# Variants of a nanobody against a DUF3572 domain-containing protein

Target, a DUF3572 domain-containing protein from Rhizobiaceae: MQGEADALAIVILTWLGSQPDLMGRFLALTGIDVSALRQAAQEPGFGGGLTGFLMNHEPTLMSFCADNDVTVEFVQSCHRLLTGPTEGVWL

Starting nanobody: QVQLQESGGGLVQAGGSLRLSCTTSGFTSDNVLLSWFRQAPGEEREFVGAILLKFDVTDYADSVKGRFTISRDNAKNTFYLQMNSLKTEDTAVYYCAAYGKSPTSGTKFKYYWGQGTQVTVSS

The predicted pose of the binder on its target:
């Protein structure tokens, strides 16, 4: 579900807000200054960036899933929805 | 103990407006995600929108973007869902939710849910 993927993305951001080392890495990798998060979060690819950040480092992904009582499969599904193919996507 | 209580639901004609309120308490930090979800009969619960207090970040589902607005009043520990240009497909039970830490959750983030408030949009 697209709505569940949007919900997960902002939960990841919330979780990173209490993970200063991981937040710092996310911001460095994406080139976002922390003062610009409000504007960056409005960009279409931002949610996919959050799920991608988790999926690119398995220990981080596992920690997130444990802390938030979600499965890896759910995160993967949300990532696909947030970064899905641009062809013929129904809105 | 974390508590959420919704209010403001009711019957409204299509094209009309309605404001929902959610009073929150019991969180230990300003790193709290405040969300609205909705569920129509026979449907899965659907994300409507959220505000992340620490960074003042908002996000909305595409189906409500431009029509619904989340705001907050920190002095009253209350956040709102302003619903404008309502459509019959907006009919659902609306839930406020919060994701954060409490004295009883230790270091873990947990989701906490209200009981729901019915919104019915008639044609």
């Amino acid at each position: 579900m697209q709505g569940e993927a949007d919900a997960l993305a902002i939960v990841i951001l919330t979780w990173l807000g209490s993970q200063p080392d991981l937040m710092g890495r996310f911001l460095a990798l994406t080139g976002i200054d922390v003062s610009a998060l409000r504007q960056a979060a409005q960009e279409p690819g931002f949610g996919g960036g959050l799920t991608g950040f988790l999926m690119n480092h398995e220990p981080t992904l596992m920690s997130f899933c444990a802390d938030n009582d979600v499965t890896v499969e759910f995160v993967q599904s949300c990532h696909r929805l947030l970064t899905g193919p641009t062809e013929g996507v129904w809105l | 103990q974390v508590q959420l209580q919704e209010s403001g639901g009711g019957l409204v004609q299509a094209g009309g407006s309605l404001r929902l309120s959610c009073t929150t308490s019991g969180f230990t930090s300003d790193n709290v995600l405040l969300s609205w979800f909705r569920q129509a009969p026979g449907e899965e619960r659907e994300f409507v929108g959220a505000i992340l207090l620490k960074f003042d970040v908002t996000d909305y589902a595409d189906s409500v973007k431009g029509r619904f607005t989340i705001s907050r009043d920190n002095a009253k520990n209350t956040f709102y869902l302003q619903m404008n240009s309502l459509k019959t497909e907006d009919t659902a039970v609306y839930y406020c939710a919060a994701y954060g830490k409490s004295p009883t959750s230790g270091t873990k983030f947990k989701y906490y849910w209200g009981q729901g408030t019915q919104v019915t949009v008639s044609s």

The target site is mostly helical. It combines nonpolar residues such as I10, V11, L13, M23 and L37 with polar T14 and N68, basic R38, and acidic D6, D67 and D69. Numbering is sequential along each chain and follows no antibody scheme.

All structures and binding changes here are computational predictions, not observations. Each design mutates the incumbent, the best nanobody so far.

## L33T, D56F and Y99A

Q: In CDR1, L33 rests on target I10, V11 and T14. In CDR2, D56 forms a salt bridge with target R38. In CDR3, Y99 touches target V11 and T14 and hydrogen-bonds to N68. With L33T, D56F and Y99A, is binding tightened or loosened?

A: Greatly loosened, the prediction says. No reliable pose emerges. Losing nonpolar surface and a charge pair probably hurts, but the blame cannot be assigned to one mutation.

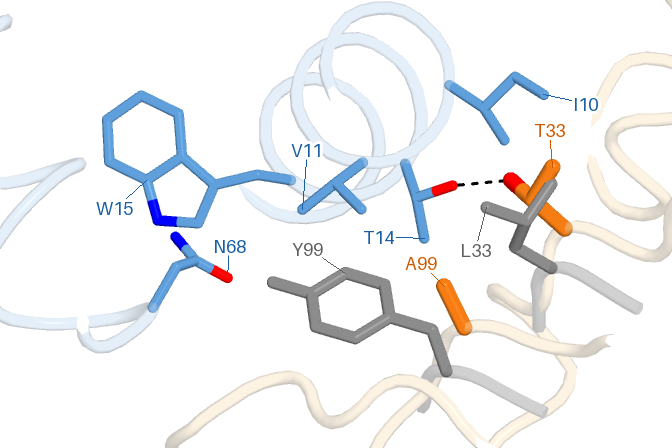
L33T and Y99A near target I10, V11, T14 and N68, with old side chains gray, new ones orange and target residues blue. Only one of the repeated predictions is pictured each time, with dashes for its possible hydrogen bonds; a bond that most other predictions lack is treated as absent in the text.

## F55L

Q: The CDR2 residue F55 lies against target G17, M23, V34 and L37. Tighter or looser binding after F55L?

A: Far looser, as modelled. The nanobody cannot be placed with confidence. Leucine is also nonpolar, but may be too small to cover this patch.

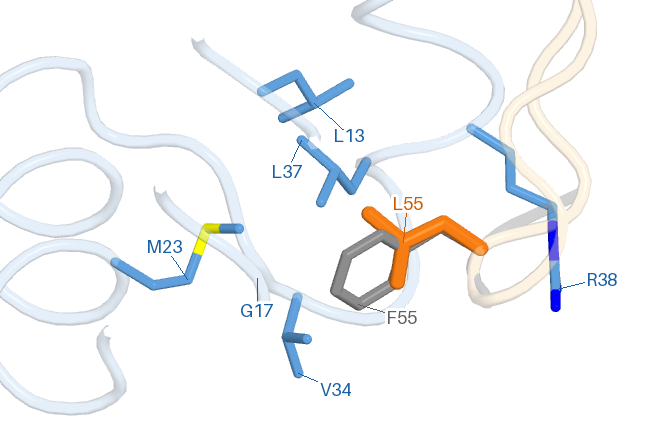
F55L with target G17, M23, V34 and L37.

## L52H

Q: In CDR2, L52 contacts target L13 and T14. Is L52H an upgrade over the incumbent for binding?

A: Yes, it's a predicted upgrade, and it becomes the incumbent. H52 hydrogen-bonds to target T14, which a leucine side chain cannot do, and this may explain the gain. Elsewhere, binder F55 reaches target L13 and binder K108 bonds to the backbone of target A66, while binder K54 loses its bond to target G17.

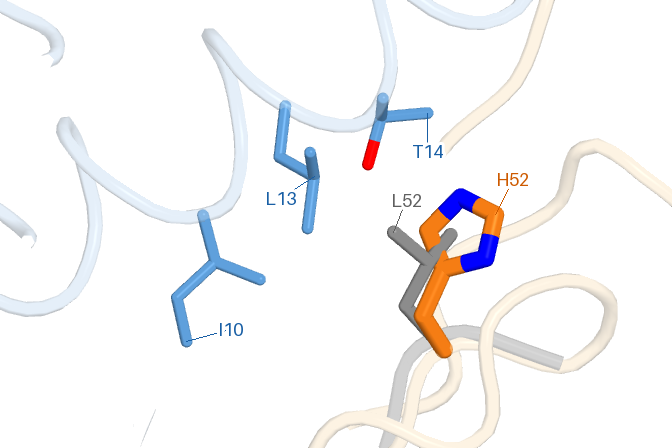
L52H beside target I10, L13 and T14.

## F109L

Q: In CDR3, F109 leans on target T14 and W15 and shares a backbone hydrogen bond with D67. With F109L, does binding tighten or loosen?

A: It is expected to loosen. L109 still touches target T14 and W15, but the backbone bond disappears, as do binder K108's contacts with target A66 and D67. The ring may help position this stretch of loop.

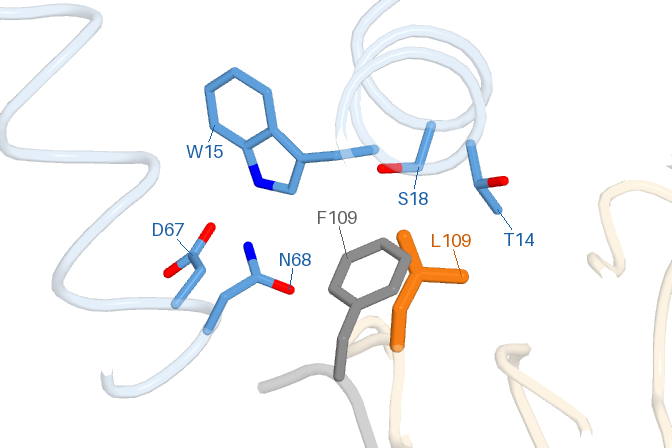
F109L near target T14, W15 and D67.

## Y99K

Q: Binder Y99 touches target V11 and hydrogen-bonds to N68. Tighter or looser binding after Y99K?

A: Much looser, by prediction. K99 keeps only the contact with target V11. In this setting, a flexible, charged chain seems a poor substitute for the ring and its hydroxyl.

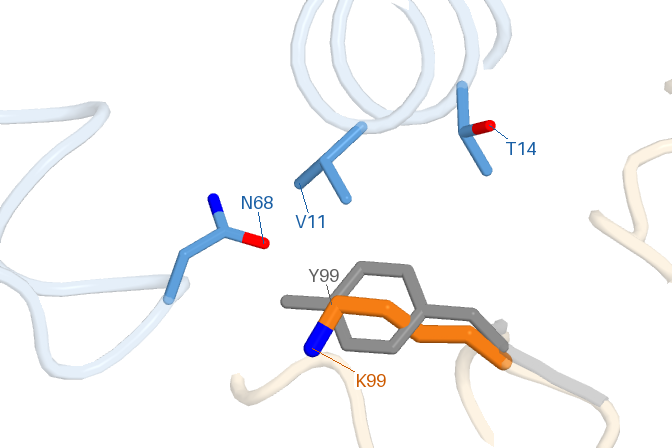
Y99K with target V11, T14 and N68.

## K108V

Q: In CDR3, K108 bonds to the backbone of target A66, touches D67 and forms a salt bridge with D69. Is K108V an upgrade for binding?

A: No, it's a large predicted downgrade, with no dependable pose. Valine presumably lacks the reach and positive charge that suit this acidic patch.

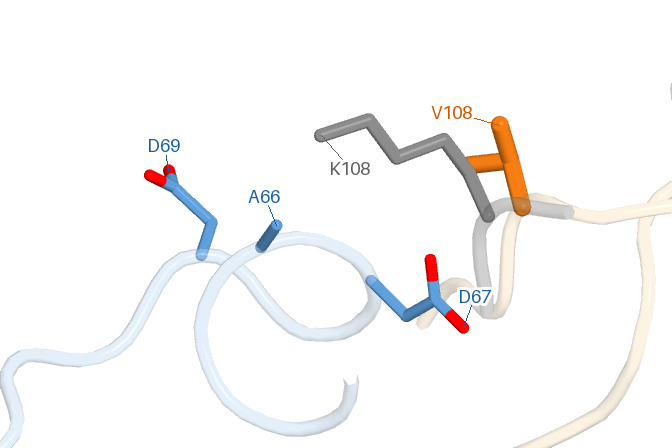
K108V beside target A66, D67 and D69.

## D59I

Q: In CDR2, D59 touches target I10 and sits near target D6, another negative charge. With D59I, is binding tightened or loosened?

A: Tightened, by the look of the model, and D59I joins L52H in the incumbent. I59 still touches target I10. It probably helps by removing repulsion and giving that residue a nonpolar neighbour.

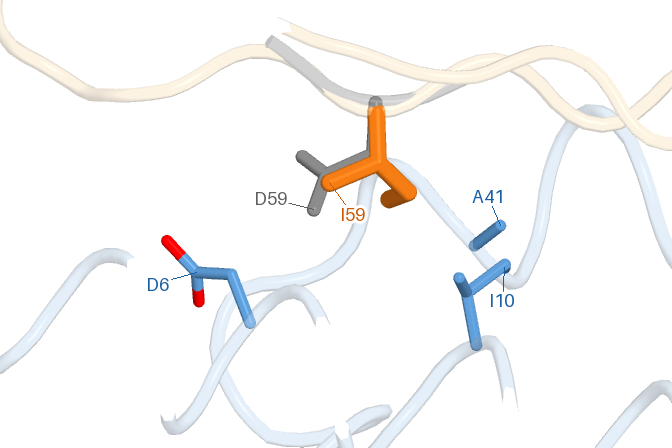
D59I near target D6, I10 and A41.

## Y99K in the I59 background

Q: Binder Y99 still meets target V11 and bonds to N68. With I59 in place, tighter or looser binding after Y99K?

A: Far looser in the prediction. K99 touches both target residues but makes no hydrogen bond, so contact alone apparently does not replace tyrosine here.

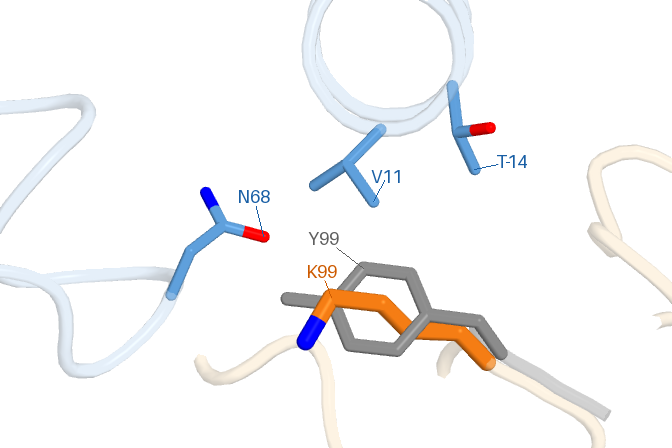
Y99K beside target V11, T14 and N68.

## H52D

Q: In the incumbent, H52 touches target T14, now without a hydrogen bond. Is H52D an upgrade for binding?

A: No, it's computed to be a sideways move, so H52 stays. D52 bonds to target T14 and contacts L13, while binder K54 regains its bond to target G17. Either polar residue seems a workable partner for the target threonine.

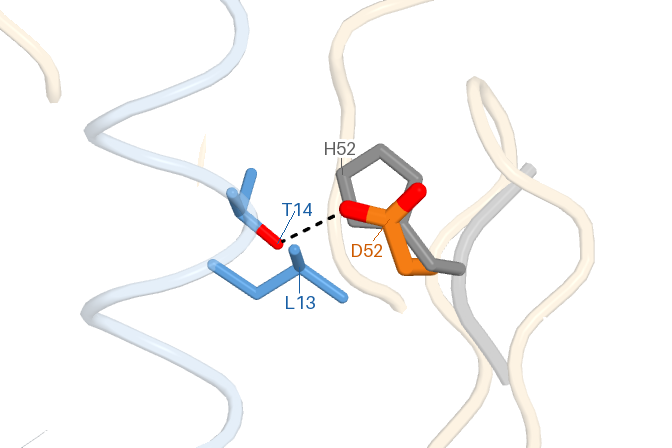
H52D with target L13 and T14.

## Y111N

Q: In CDR3, Y111 only grazes target V11. With Y111N, does binding tighten or loosen?

A: It loosens sharply in the model. N111 has no lasting contact with the target. So faint a lost contact does not explain the drop; tyrosine might instead support the loop's shape.

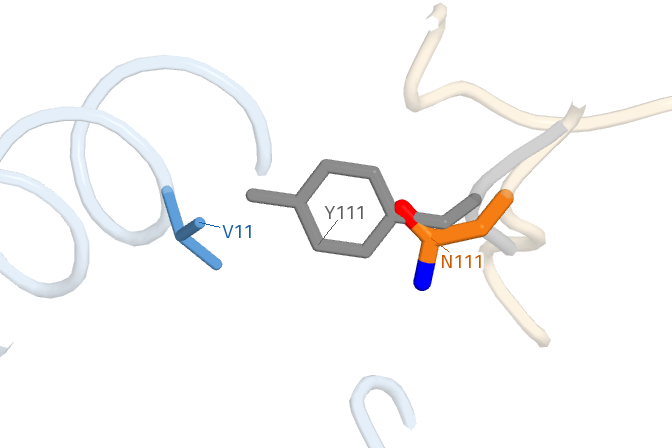
Y111N and target V11.

## I59V

Q: Binder I59 sits against target I10. Tighter or looser binding after I59V?

A: Neither, really, as predicted by the model, so I59 stays. V59 keeps the contact, suggesting that either uncharged, branched side chain serves.

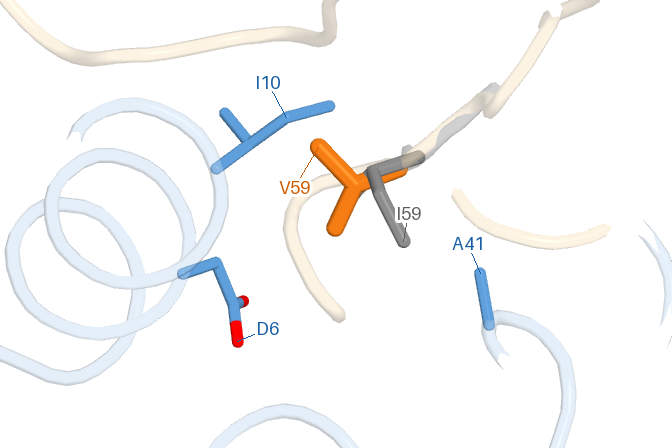
I59V near target D6, I10 and A41.

## F55L in the H52 and I59 background

Q: Binder F55 now covers target L13, G17, M23 and L37. Is F55L an upgrade over this incumbent for binding?

A: No, it's a steep predicted downgrade. L55 retains target L13 and L37 but misses G17 and M23, supporting the idea that the ring's breadth matters.

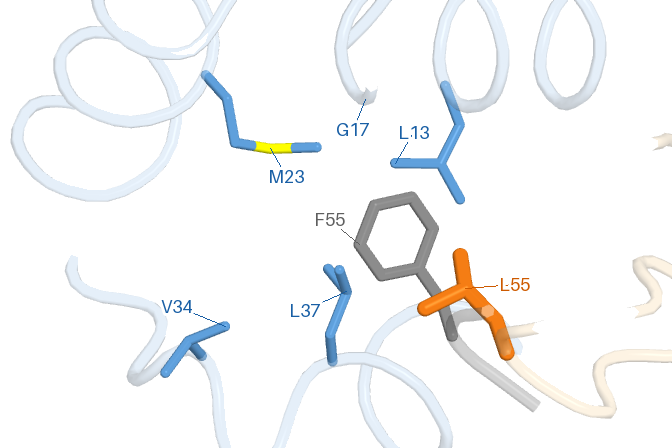
F55L among target L13, G17, M23 and L37.

## H52L, I59D and Y111R

Q: Binder H52 touches target T14, binder I59 meets target I10, and binder Y111 brushes target V11. With H52L, I59D and Y111R, is binding tightened or loosened?

A: Loosened, according to the prediction. L52 contacts target L13 and T14, D59 only skims target D6 and I10, and R111 grazes target V11. Undoing two earlier gains plausibly accounts for the decline, leaving arginine's own effect unknown.

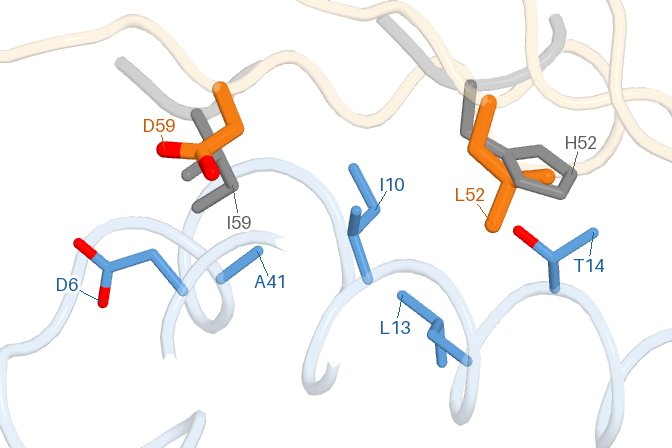
H52L and I59D with target D6, I10, L13 and T14.

## H52D, K54L and Y99K

Q: Binder H52 rests on target T14, and its CDR2 neighbour K54 hardly reaches target G17. Binder Y99 touches target V11 and bonds to N68. Tighter or looser binding after H52D, K54L and Y99K?

A: Tighter, the model predicts, and all three enter the incumbent. D52 bonds to target T14 and touches I10, L54 settles against target G17, and K99 contacts target V11 and N68. Binder N31 and D56 gain hydrogen bonds to target S18 and R38, respectively.

Leucine may suit the exposed helix surface at a glycine, but K54L is never tested alone, so the credit belongs to the combination. The contacts do not explain why K99 is tolerated here.

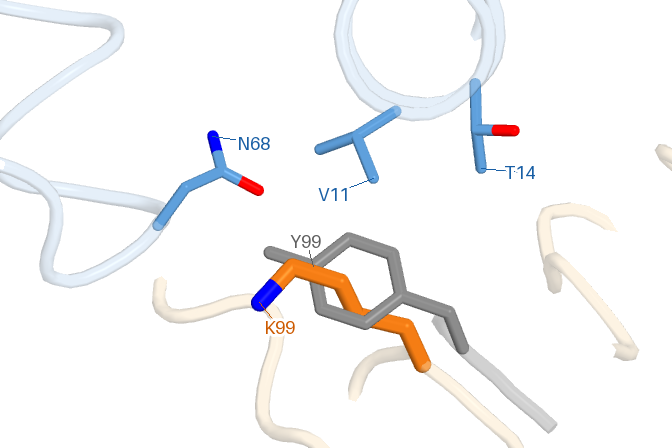
Y99K near target V11, T14 and N68.

## N31S, F55K and D56S

Q: In CDR1, N31 bonds to the backbone of target T14 and S18. Binder F55 spans target L13, G17, M23 and L37, and binder D56 pairs with target R38. Are N31S, F55K and D56S together an upgrade for binding?

A: No, they're a large computed downgrade. S31 bonds to the backbone of target G17 and S18, but K55 keeps only target L37, and S56 scarcely meets target R38. A charge on the nonpolar patch and the lost salt bridge are both likely costs, though their shares are unknown.

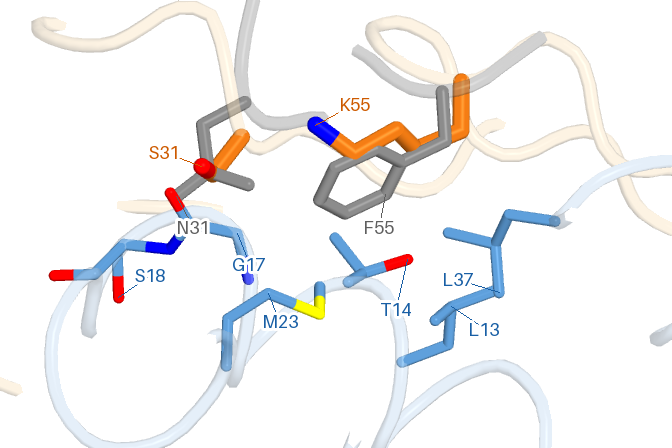
F55K and N31S with target L13, G17, S18, M23 and L37.

## D52T

Q: Binder D52 touches target I10 and hydrogen-bonds to T14. With D52T, is binding tightened or loosened?

A: Loosened, as modelled, so D52 stays. T52 touches only target I10, and binder D56 loses its salt bridge to target R38. Polarity alone seems insufficient: threonine may be too short to engage target T14.

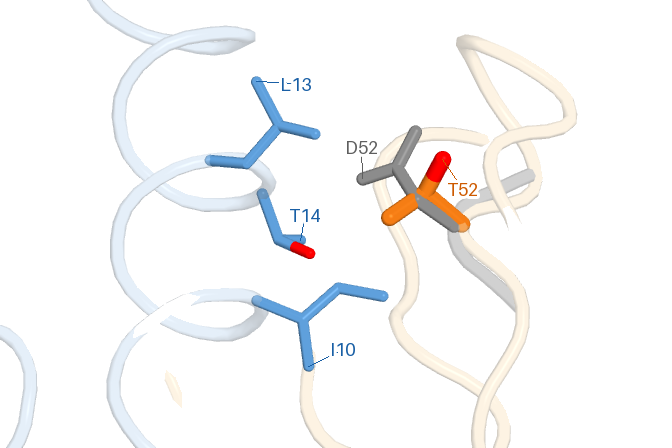
D52T beside target I10, L13 and T14.

## What this target wants from a binder

The best design carries L52D, K54L, D59I and Y99K relative to the start, and is predicted to bind far better.

Final sequence: QVQLQESGGGLVQAGGSLRLSCTTSGFTSDNVLLSWFRQAPGEEREFVGAIDLLFDVTIYADSVKGRFTISRDNAKNTFYLQMNSLKTEDTAVYYCAAKGKSPTSGTKFKYYWGQGTQVTVSS

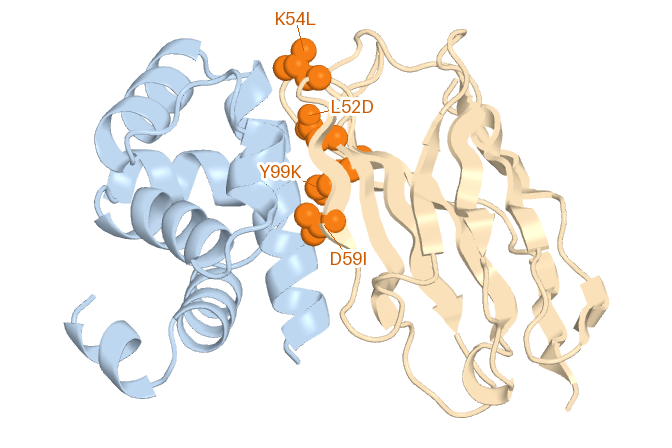
The final complex, with the target pale blue, the binder pale orange and side chains that differ from the start as orange spheres.

The predictions favor aromatic rings at binder position 55, over target L13, G17, M23 and L37, and at 109, against target T14 and W15. They favor keeping Y111 despite its scant contact. They also favor complementary charges: binder K108 by target D69 and, on evidence from combined mutations only, binder D56 by target R38.

Binder position 59 does best with isoleucine or valine against target I10, and position 52 with histidine or aspartate within reach of target T14. At binder position 99, tyrosine is the safer choice, since lysine fares well only alongside D52 and L54.

The predictions argue against shrinking the aromatic residues at 55, 109 and 111, replacing K108 with a short nonpolar residue, putting leucine or threonine at 52, or placing an acid at 59 beside target D6.